A binder for this site has to satisfy several kinds of chemistry at once. The target, an N-acetyllactosaminide beta-1,6-N-acetylglucosaminyl-transferase from Echinostomatoidea, presents greasy side chains bordered by charges, along with loops whose backbones can accept and donate hydrogen bonds. Every structure and binding outcome here is computed, not measured.

The target sequence: MNNREQFDWYKGSFLTALSREFVKFMFTNPNALELIESMRRESEQRKVQDELLFSTLAFNPHLGAPGACLHAHRHNSSDPRSWFLARFVNWNASNCPSGYAVHGVCIFGAGDVPILIRQPHLMANKFFWDFQPVAYACMEYWLVKRLRYEKAYRVLHPSFDRRLYANLYCSSDHI

The starting design, a 67-residue minibinder: MKKVRVEQVGDEVFVFAEEETPEGRSRNIIFVLAEIEADEDLSEEDKELLRKLMELISDLFGYEIVD

Structure prediction before any mutation:
């Protein structure tokens, strides 16, 4: 290995959204390839590899990943600029609208649908296939309805607030 | 068991992760490639990127690629 850049490890979500350019970087850039190879060599020693790769590339800008954030920011619920908007998760496991939680995460049911349609996130988890499947079906219907609106009127559906995304720290503070 | 599959939905390609545990079976999105036209074949570059990504998820993260 002897050309590996120094970097800090960042733990984040495996369940995320990646741009095409970021994925291209992963498989063409020497720093990215070396990080991936390093992780392969350490796979028996390092747990949760799936929670490390993407965040580490995203928060070490000197590695060169497209859109990498210049400064890491801790999540702060009072500061929308710090929010993670790729994926909505309800961590309030003692108070899930569905009454069902696994490993500290609410499993979405029918009672969650009114909450979910108002969320600004790109994705949501967690749905279990065999638990109140109407919740997933309603969300599919809602998304198709939004898509039809956008195609018919050629504008984003009003429920989507692009300003939340534009104001994230990393949206303006990136390479 | 951890499984991963690829689906094209309109002008997007999704990489879905599925996990089955004693608590239940879940389905999640890992990656969206949104720069293709809905009814067009993927470019050769995009096919290769997707193949490499799926191999990485399988080899490094321990997912089984499924149809």
């Amino acid at each position: 290995m002897n050309n590996r850049e120094q970097f800090d490890w960042y733990k984040g979500s495996f369940l995320t959204a990646l741009s095409r350019e970021f994925v291209k970087f992963m498989f063409t850039n020497p720093n990215a390839l070396e990080l991936i190879e390093s992780m392969r060599r350490e796979s028996e020693q390092r747990k949760v590899q799936d929670e490390l790769l993407f965040s580490t590339l995203a928060f070490n800008p000197h590695l060169g990943a497209p859109g990498a954030c210049l400064h890491a920011h801790r999540h702060n619920s009072s500061d929308p600029r710090s929010w993670f908007l790729a994926r909505f998760v309800n961590w309030n496991a003692s108070n899930c609208p569905s009454g069902y939680a696994v490993h500290g995460v609410c499993i979405f049911g029918a009672g969650d649908v009114p909450i979910l349609i108002r969320q600004p996130h790109l994705m949501a988890n967690k749905f279990f296939w065999d638990f109140q499947p109407v919740a997933y079906a309603c969300m599919e219907y809602w998304l198709v309805k939004r898509l039809r609106y956008e195609k018919a009127y050629r504008v984003l559906h009003p429920s989507f607030d692009r300003r939340l995304y534009a104001n994230l720290y990393c949206s303006s503070d990136h390479i | 068991m951890k499984k991963v599959r690829v689906e094209q939905v309109g002008d997007e390609v999704f990489v879905f992760a599925e996990e089955e545990t004693p608590e239940g079976r879940s389905r999640n999105i890992i990656f969206v490639l949104a720069e293709i036209e809905a009814d067009e074949d993927l470019s050769e570059e995009d096919k290769e990127l997707l193949r490499k990504l799926m191999e990485l998820i399988s080899d490094l993260f321990g997912y089984e690629i499924v149809d």

The binder approaches mainly with its third strand and its helix. Each design is compared with the template, meaning the best design so far, and mutations always refer to the binder.

## Strand, loop and helix together

Is the R25K, L33V, R51E design predicted to bind more strongly? No, it appears comparable, so the start remains the template. K25 keeps the backbone hydrogen bond to the target's W129 but loses arginine's packing against it. V33 shifts from the target's R20 to V23, and position 51 makes no lasting contact with either charge.

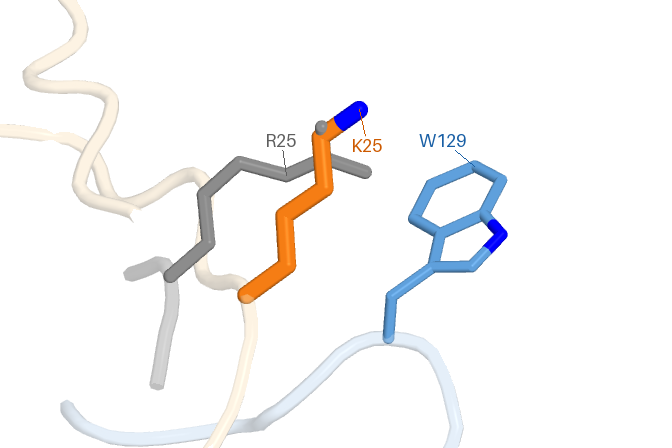
R25K beside the target's W129, with the old side chain gray, the new one orange and target residues blue. The close-ups each come from a single predicted structure, whose polar contacts are dashed; only those that persist from model to model count as bonds in the text.

## A ring on the third strand

How does R25Y with I29L classify? As affinity-reducing in the prediction. Y25 loses both the backbone bond and the packing with the target's W129, while L29 keeps the target's M123 and adds L15. Letting go of W129 is the likelier cost, though neither mutation is tested alone.

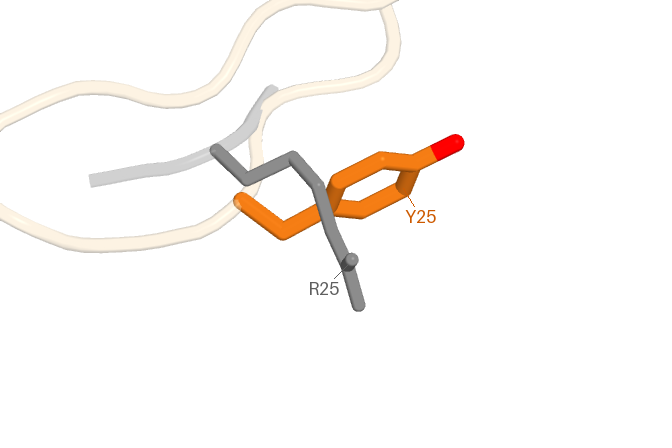
R25Y, with the old binder laid onto the new pose and no target residue close enough to draw.

## Two arginines

Are E35R and F61R worth keeping? Not especially; predicted binding hardly changes. The binder's F61 nestles among the target's F14, Q49, D50, L53 and F54. Arginine keeps F14 and forms a salt bridge with D50, which may offset the lost packing. At position 35, the mutation removes a like-charge pairing with the target's E21.

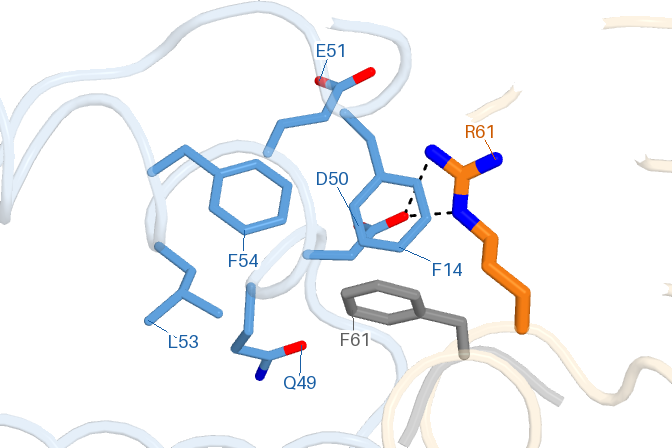
F61R among the target's F14, Q49, D50, E51, L53 and F54.

## Reversing a loop charge

Does E23R compromise recognition? No, modelled recognition is essentially unaffected. The binder's E23 bonds to the target's Y100 through backbone and rests against V102 and F128. Arginine gives up V102, still engages Y100 and F128, and gains a salt bridge with D130. That exchange appears to be about even.

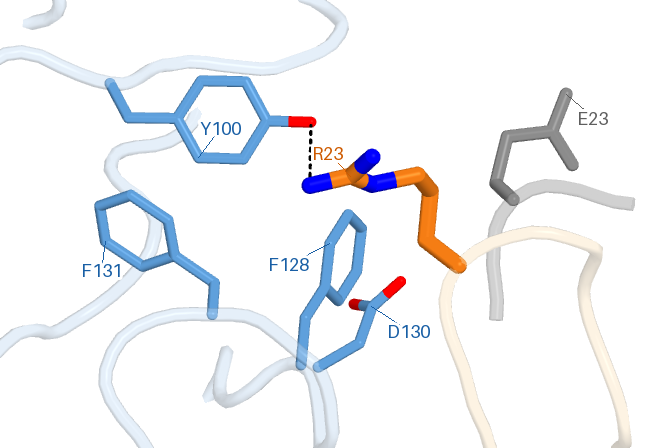
E23R near the target's Y100, F128, D130 and F131, with the old binder laid onto the new pose.

## Proline in the helix

Is the V32L, L56P design predicted to bind more strongly? No, it appears far weaker, and no reliable bound arrangement emerges. In the template, V32 only grazes the target's L18, while L56 lies against the target's F27, I36 and L53. Proline lacks the backbone NH that a helix needs, so disruption of this binding helix is the probable cause.

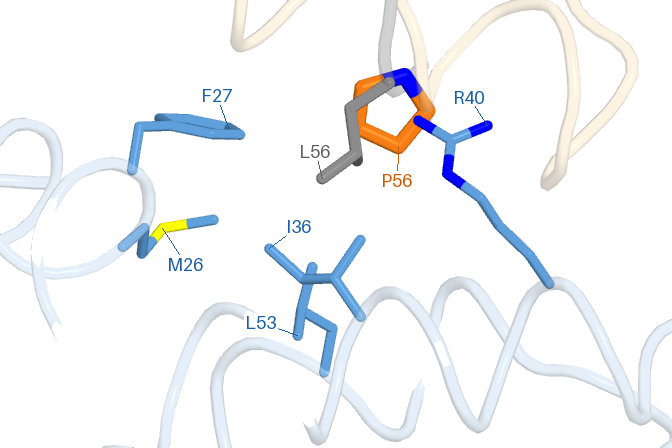
L56P with the target's M26, F27, I36, R40 and L53.

## Phenylalanine at 56

Where does L56F fall? Among the predicted affinity-reducing mutations. The ring meets the same target residues as leucine, F27, I36 and L53, but contacts rearrange elsewhere, and the binder's I30 leaves the target's F14. The patch may suit leucine's shape better than a bulky, rigid ring.

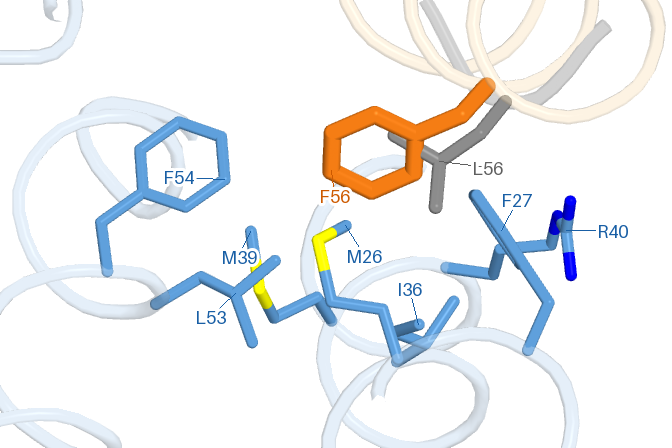
L56F against the target's F27, I36 and L53, with M26, M39, R40 and F54 nearby.

## Histidine at 25, leucine at 61

Would R25H and F61L be worth adopting? No, computed binding declines. H25 preserves the contacts with the target's W129 and even adds a hydrogen bond. The smaller L61, however, no longer reaches the target's L53 and F54. Unlike arginine, it offers no salt bridge in return, making it the more plausible culprit.

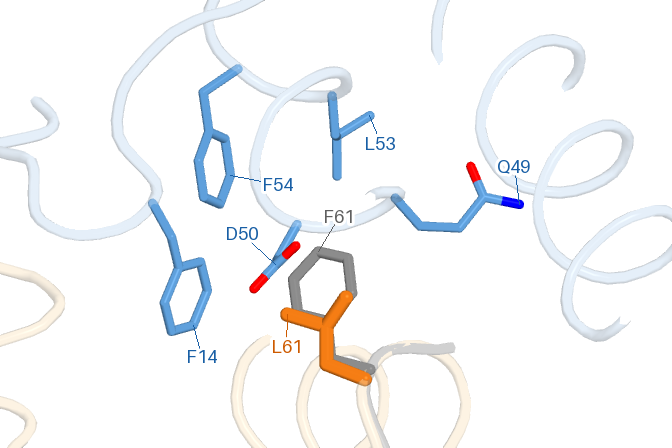
F61L among the target's F14, Q49, D50, L53 and F54.

## An amide in the loop

Does E23Q hurt recognition? No, the prediction is about the same. Glutamine stays against the target's V102 and F128, although the bond to Y100 disappears. With acidic, basic and neutral side chains faring alike, charge seems to matter little here.

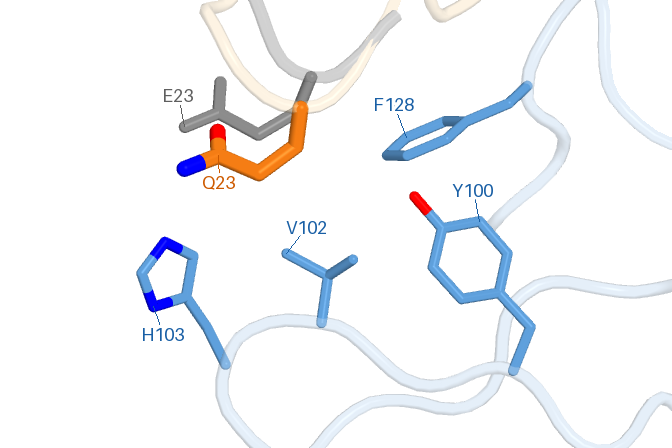
E23Q near the target's Y100, V102, H103 and F128.

## Larger rings and a shorter branch

Is the L33F, I57V, Y63W design expected to bind more strongly? No, it appears weaker. F33 adds the target's V23 to its R20 contact, and W63 adds the target's D50 to F14. But V57 loses its light touch on F14, and the binder's F61 also parts from it. Poorer coverage of F14 may outweigh the gains.

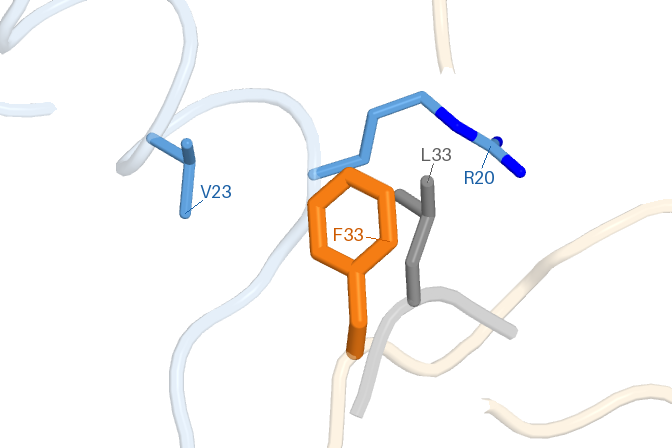
L33F beside the target's R20 and V23.

## Positions 29 and 31

How does I29M with F31L classify? As affinity-enhancing in the prediction, and this design becomes the template. M29 keeps isoleucine's contact with the target's M123. Where F31 leaned on the target's L18 and V23, L31 lies against A17 and makes backbone hydrogen bonds with T16 and L18. The smaller side chain may let the strand pair with that target loop, though the two mutations are not separated.

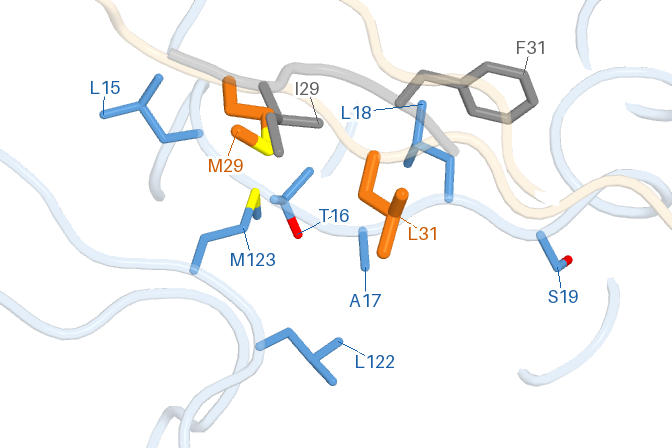
F31L and I29M along the target's L15 to S19, with L122 and M123.

## Reaching from the second strand

Is A17L worth keeping? Yes, predicted binding improves, and it joins the template. The binder's alanine only brushes the target's F14, whereas leucine is long enough to settle against the ring. The binder's Y63 loses its own F14 contact, so leucine may simply cover that hydrophobic surface better.

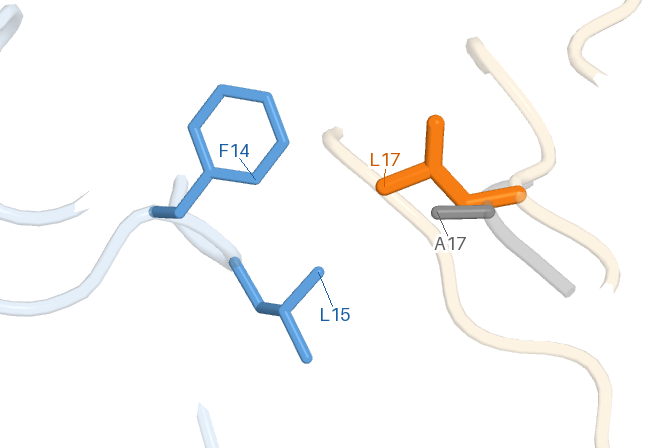
A17L beside the target's F14 and L15.

## An acid on the strand

Do L31E, A34S and I57L compromise recognition? Yes, modelled recognition suffers severely. E31 retains the backbone bonds to the target's T16 and L18, S34 makes only glancing contacts, and L57 stays on the target's F14. Elsewhere, packing against the target's K126 and R20 is lost. These changes hardly explain so large a drop; the cost of stripping water from a carboxylate at 31 is one possibility.

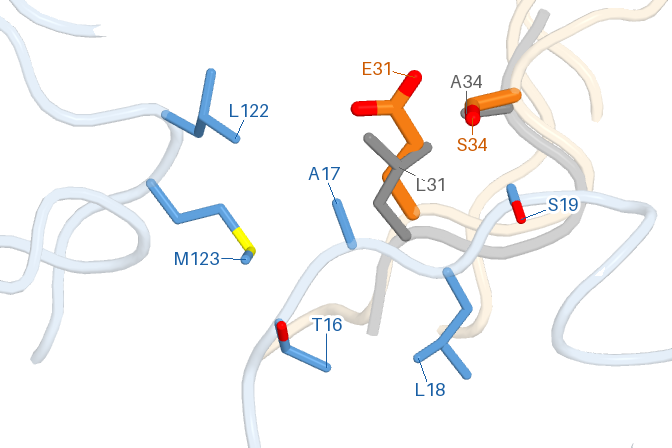
L31E and A34S near the target's T16 to S19, L122 and M123.

## Small polar changes

Is the N28Q, A34S design predicted to bind more strongly? No, it appears comparable. The longer Q28 keeps the target's L15 and reaches N125, while S34 holds no lasting contact. Serine being tolerated here points to L31E or I57L as the source of the previous decline.

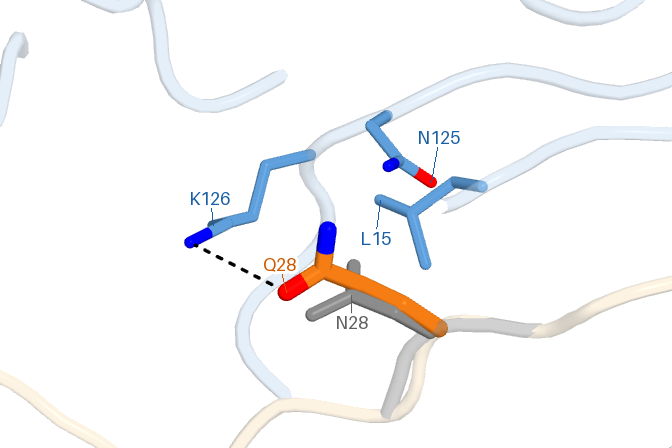
N28Q near the target's L15, N125 and K126.

## Two helix positions

Which class fits E45R with I57M? Affinity-reducing, by the prediction. Replacing the binder's E45 removes its salt bridge to the target's K24, and the link between the binder's D59 and the target's R40 also goes. M57 touches the target's F14 as isoleucine does, so lost charge pairing is the more obvious explanation.

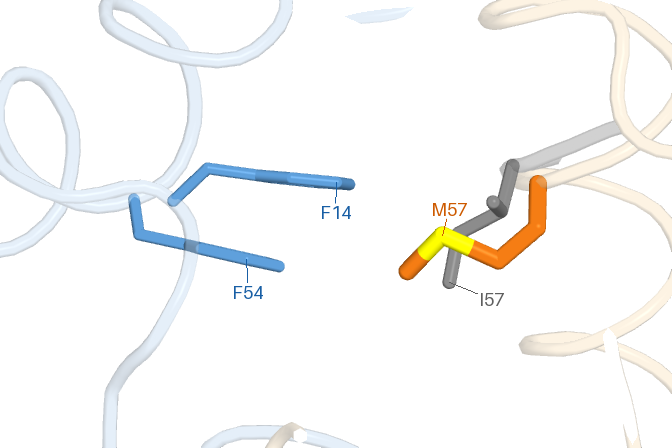
I57M beside the target's F14 and F54.

## Threonine, asparagine and methionine

Would R27T, D39N and L53M be worth adopting? Yes, computed binding improves, and all three enter the template. The binder's R27 only skims the target's F127, whereas T27 hydrogen-bonds to W129. Flexible M53 extends leucine's contact with the target's F27 to V23, M26 and F54. Position 39 stays clear of the target. Both the new bond and the fuller packing could contribute.

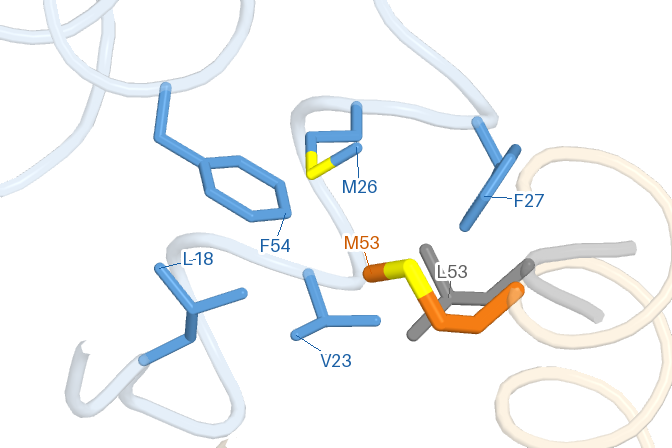
L53M among the target's L18, V23, M26, F27 and F54.

## Positions 27, 28 and 52

Do T27R, N28Q and K52E compromise recognition? Yes, the predicted loss is large. R27 drops the bond to the target's W129, and the binder's L33 and A34 lose their backbone bonds to the target's L18. Q28 gains a hydrogen bond to the target's N125 and E52 still lies against the target's F27, but these apparently cannot compensate.

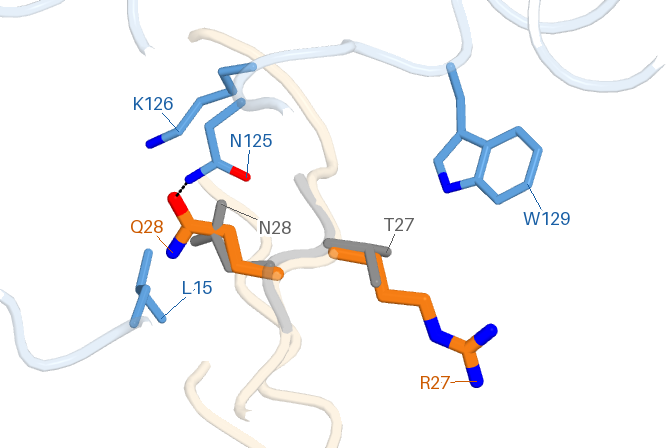
N28Q and T27R with the target's L15, N125, K126 and W129.

## Positions 18, 28 and 52

Is the E18D, N28Q, K52E design expected to bind more strongly? No, it appears far weaker. The binder shifts on the target: T27 loses the target's W129, L33 loses L18 and V23, and Q28 slips off L15. Position 18 makes no lasting contact before or after, so any effect from it is probably indirect.

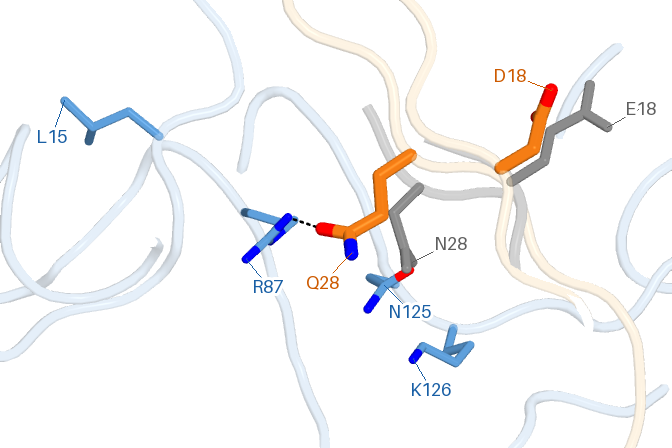
N28Q and E18D with the target's L15, R87, N125 and K126.

## Positions 27 and 52

How does T27R with K52E classify? As affinity-reducing in the prediction. The bond to the target's W129 is again missing, while E52 keeps its contact with the target's F27. The decline is milder than with N28Q included, suggesting that glutamine, tolerated earlier, is costly in this setting. K52E appears in all three of these weaker designs, but never alone.

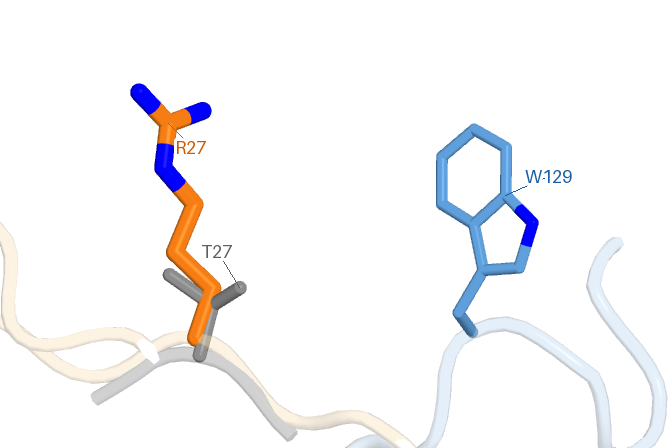
T27R beside the target's W129.

## What the target wants

The best design overall carries A17L, R27T, I29M, F31L, D39N and L53M. It is predicted to bind far better than the start, with a confidently modelled interface.

Its sequence: MKKVRVEQVGDEVFVFLEEETPEGRSTNMILVLAEIEANEDLSEEDKELLRKMMELISDLFGYEIVD

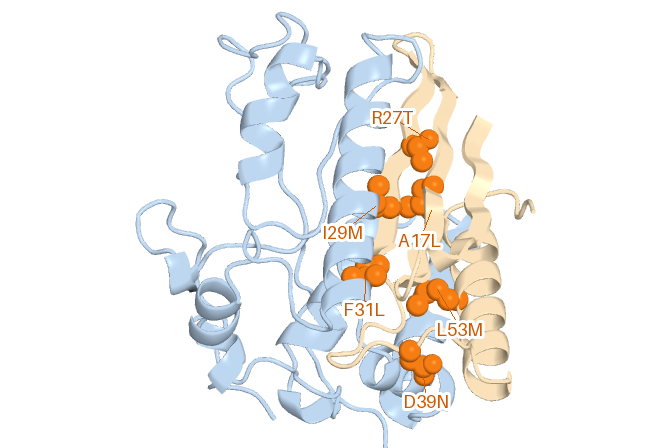
The final complex, with the target pale blue, the binder pale orange and side chains that differ from the start as orange spheres.

The predictions favor a strand and adjoining loop that hydrogen-bond to the target's backbone: binder position 25 with W129, and positions 31, 33 and 34 with the stretch from T16 to R20. The best design uses methionine at 29, leucine at 31 and a short hydrogen-bonding threonine at 27.

They also favor well-fitted hydrophobic side chains. Leucine at binder position 17 covers the target's F14, the clearest gain from a single mutation. On the binder's helix, M53, L56 and F61 fill the surface around the target's F27, I36, L53 and F54. At its rim, the binder's acidic E45, D46 and D59 pair with the target's K24, R20 and R40, respectively. Binder position 23 tolerates either charge or none.

The predictions argue against phenylalanine at 56 and, most likely, proline there too. From designs with several mutations, they more tentatively discourage tyrosine at 25, glutamate at 31 or 52, arginine at 27 or 45, and leucine at 61.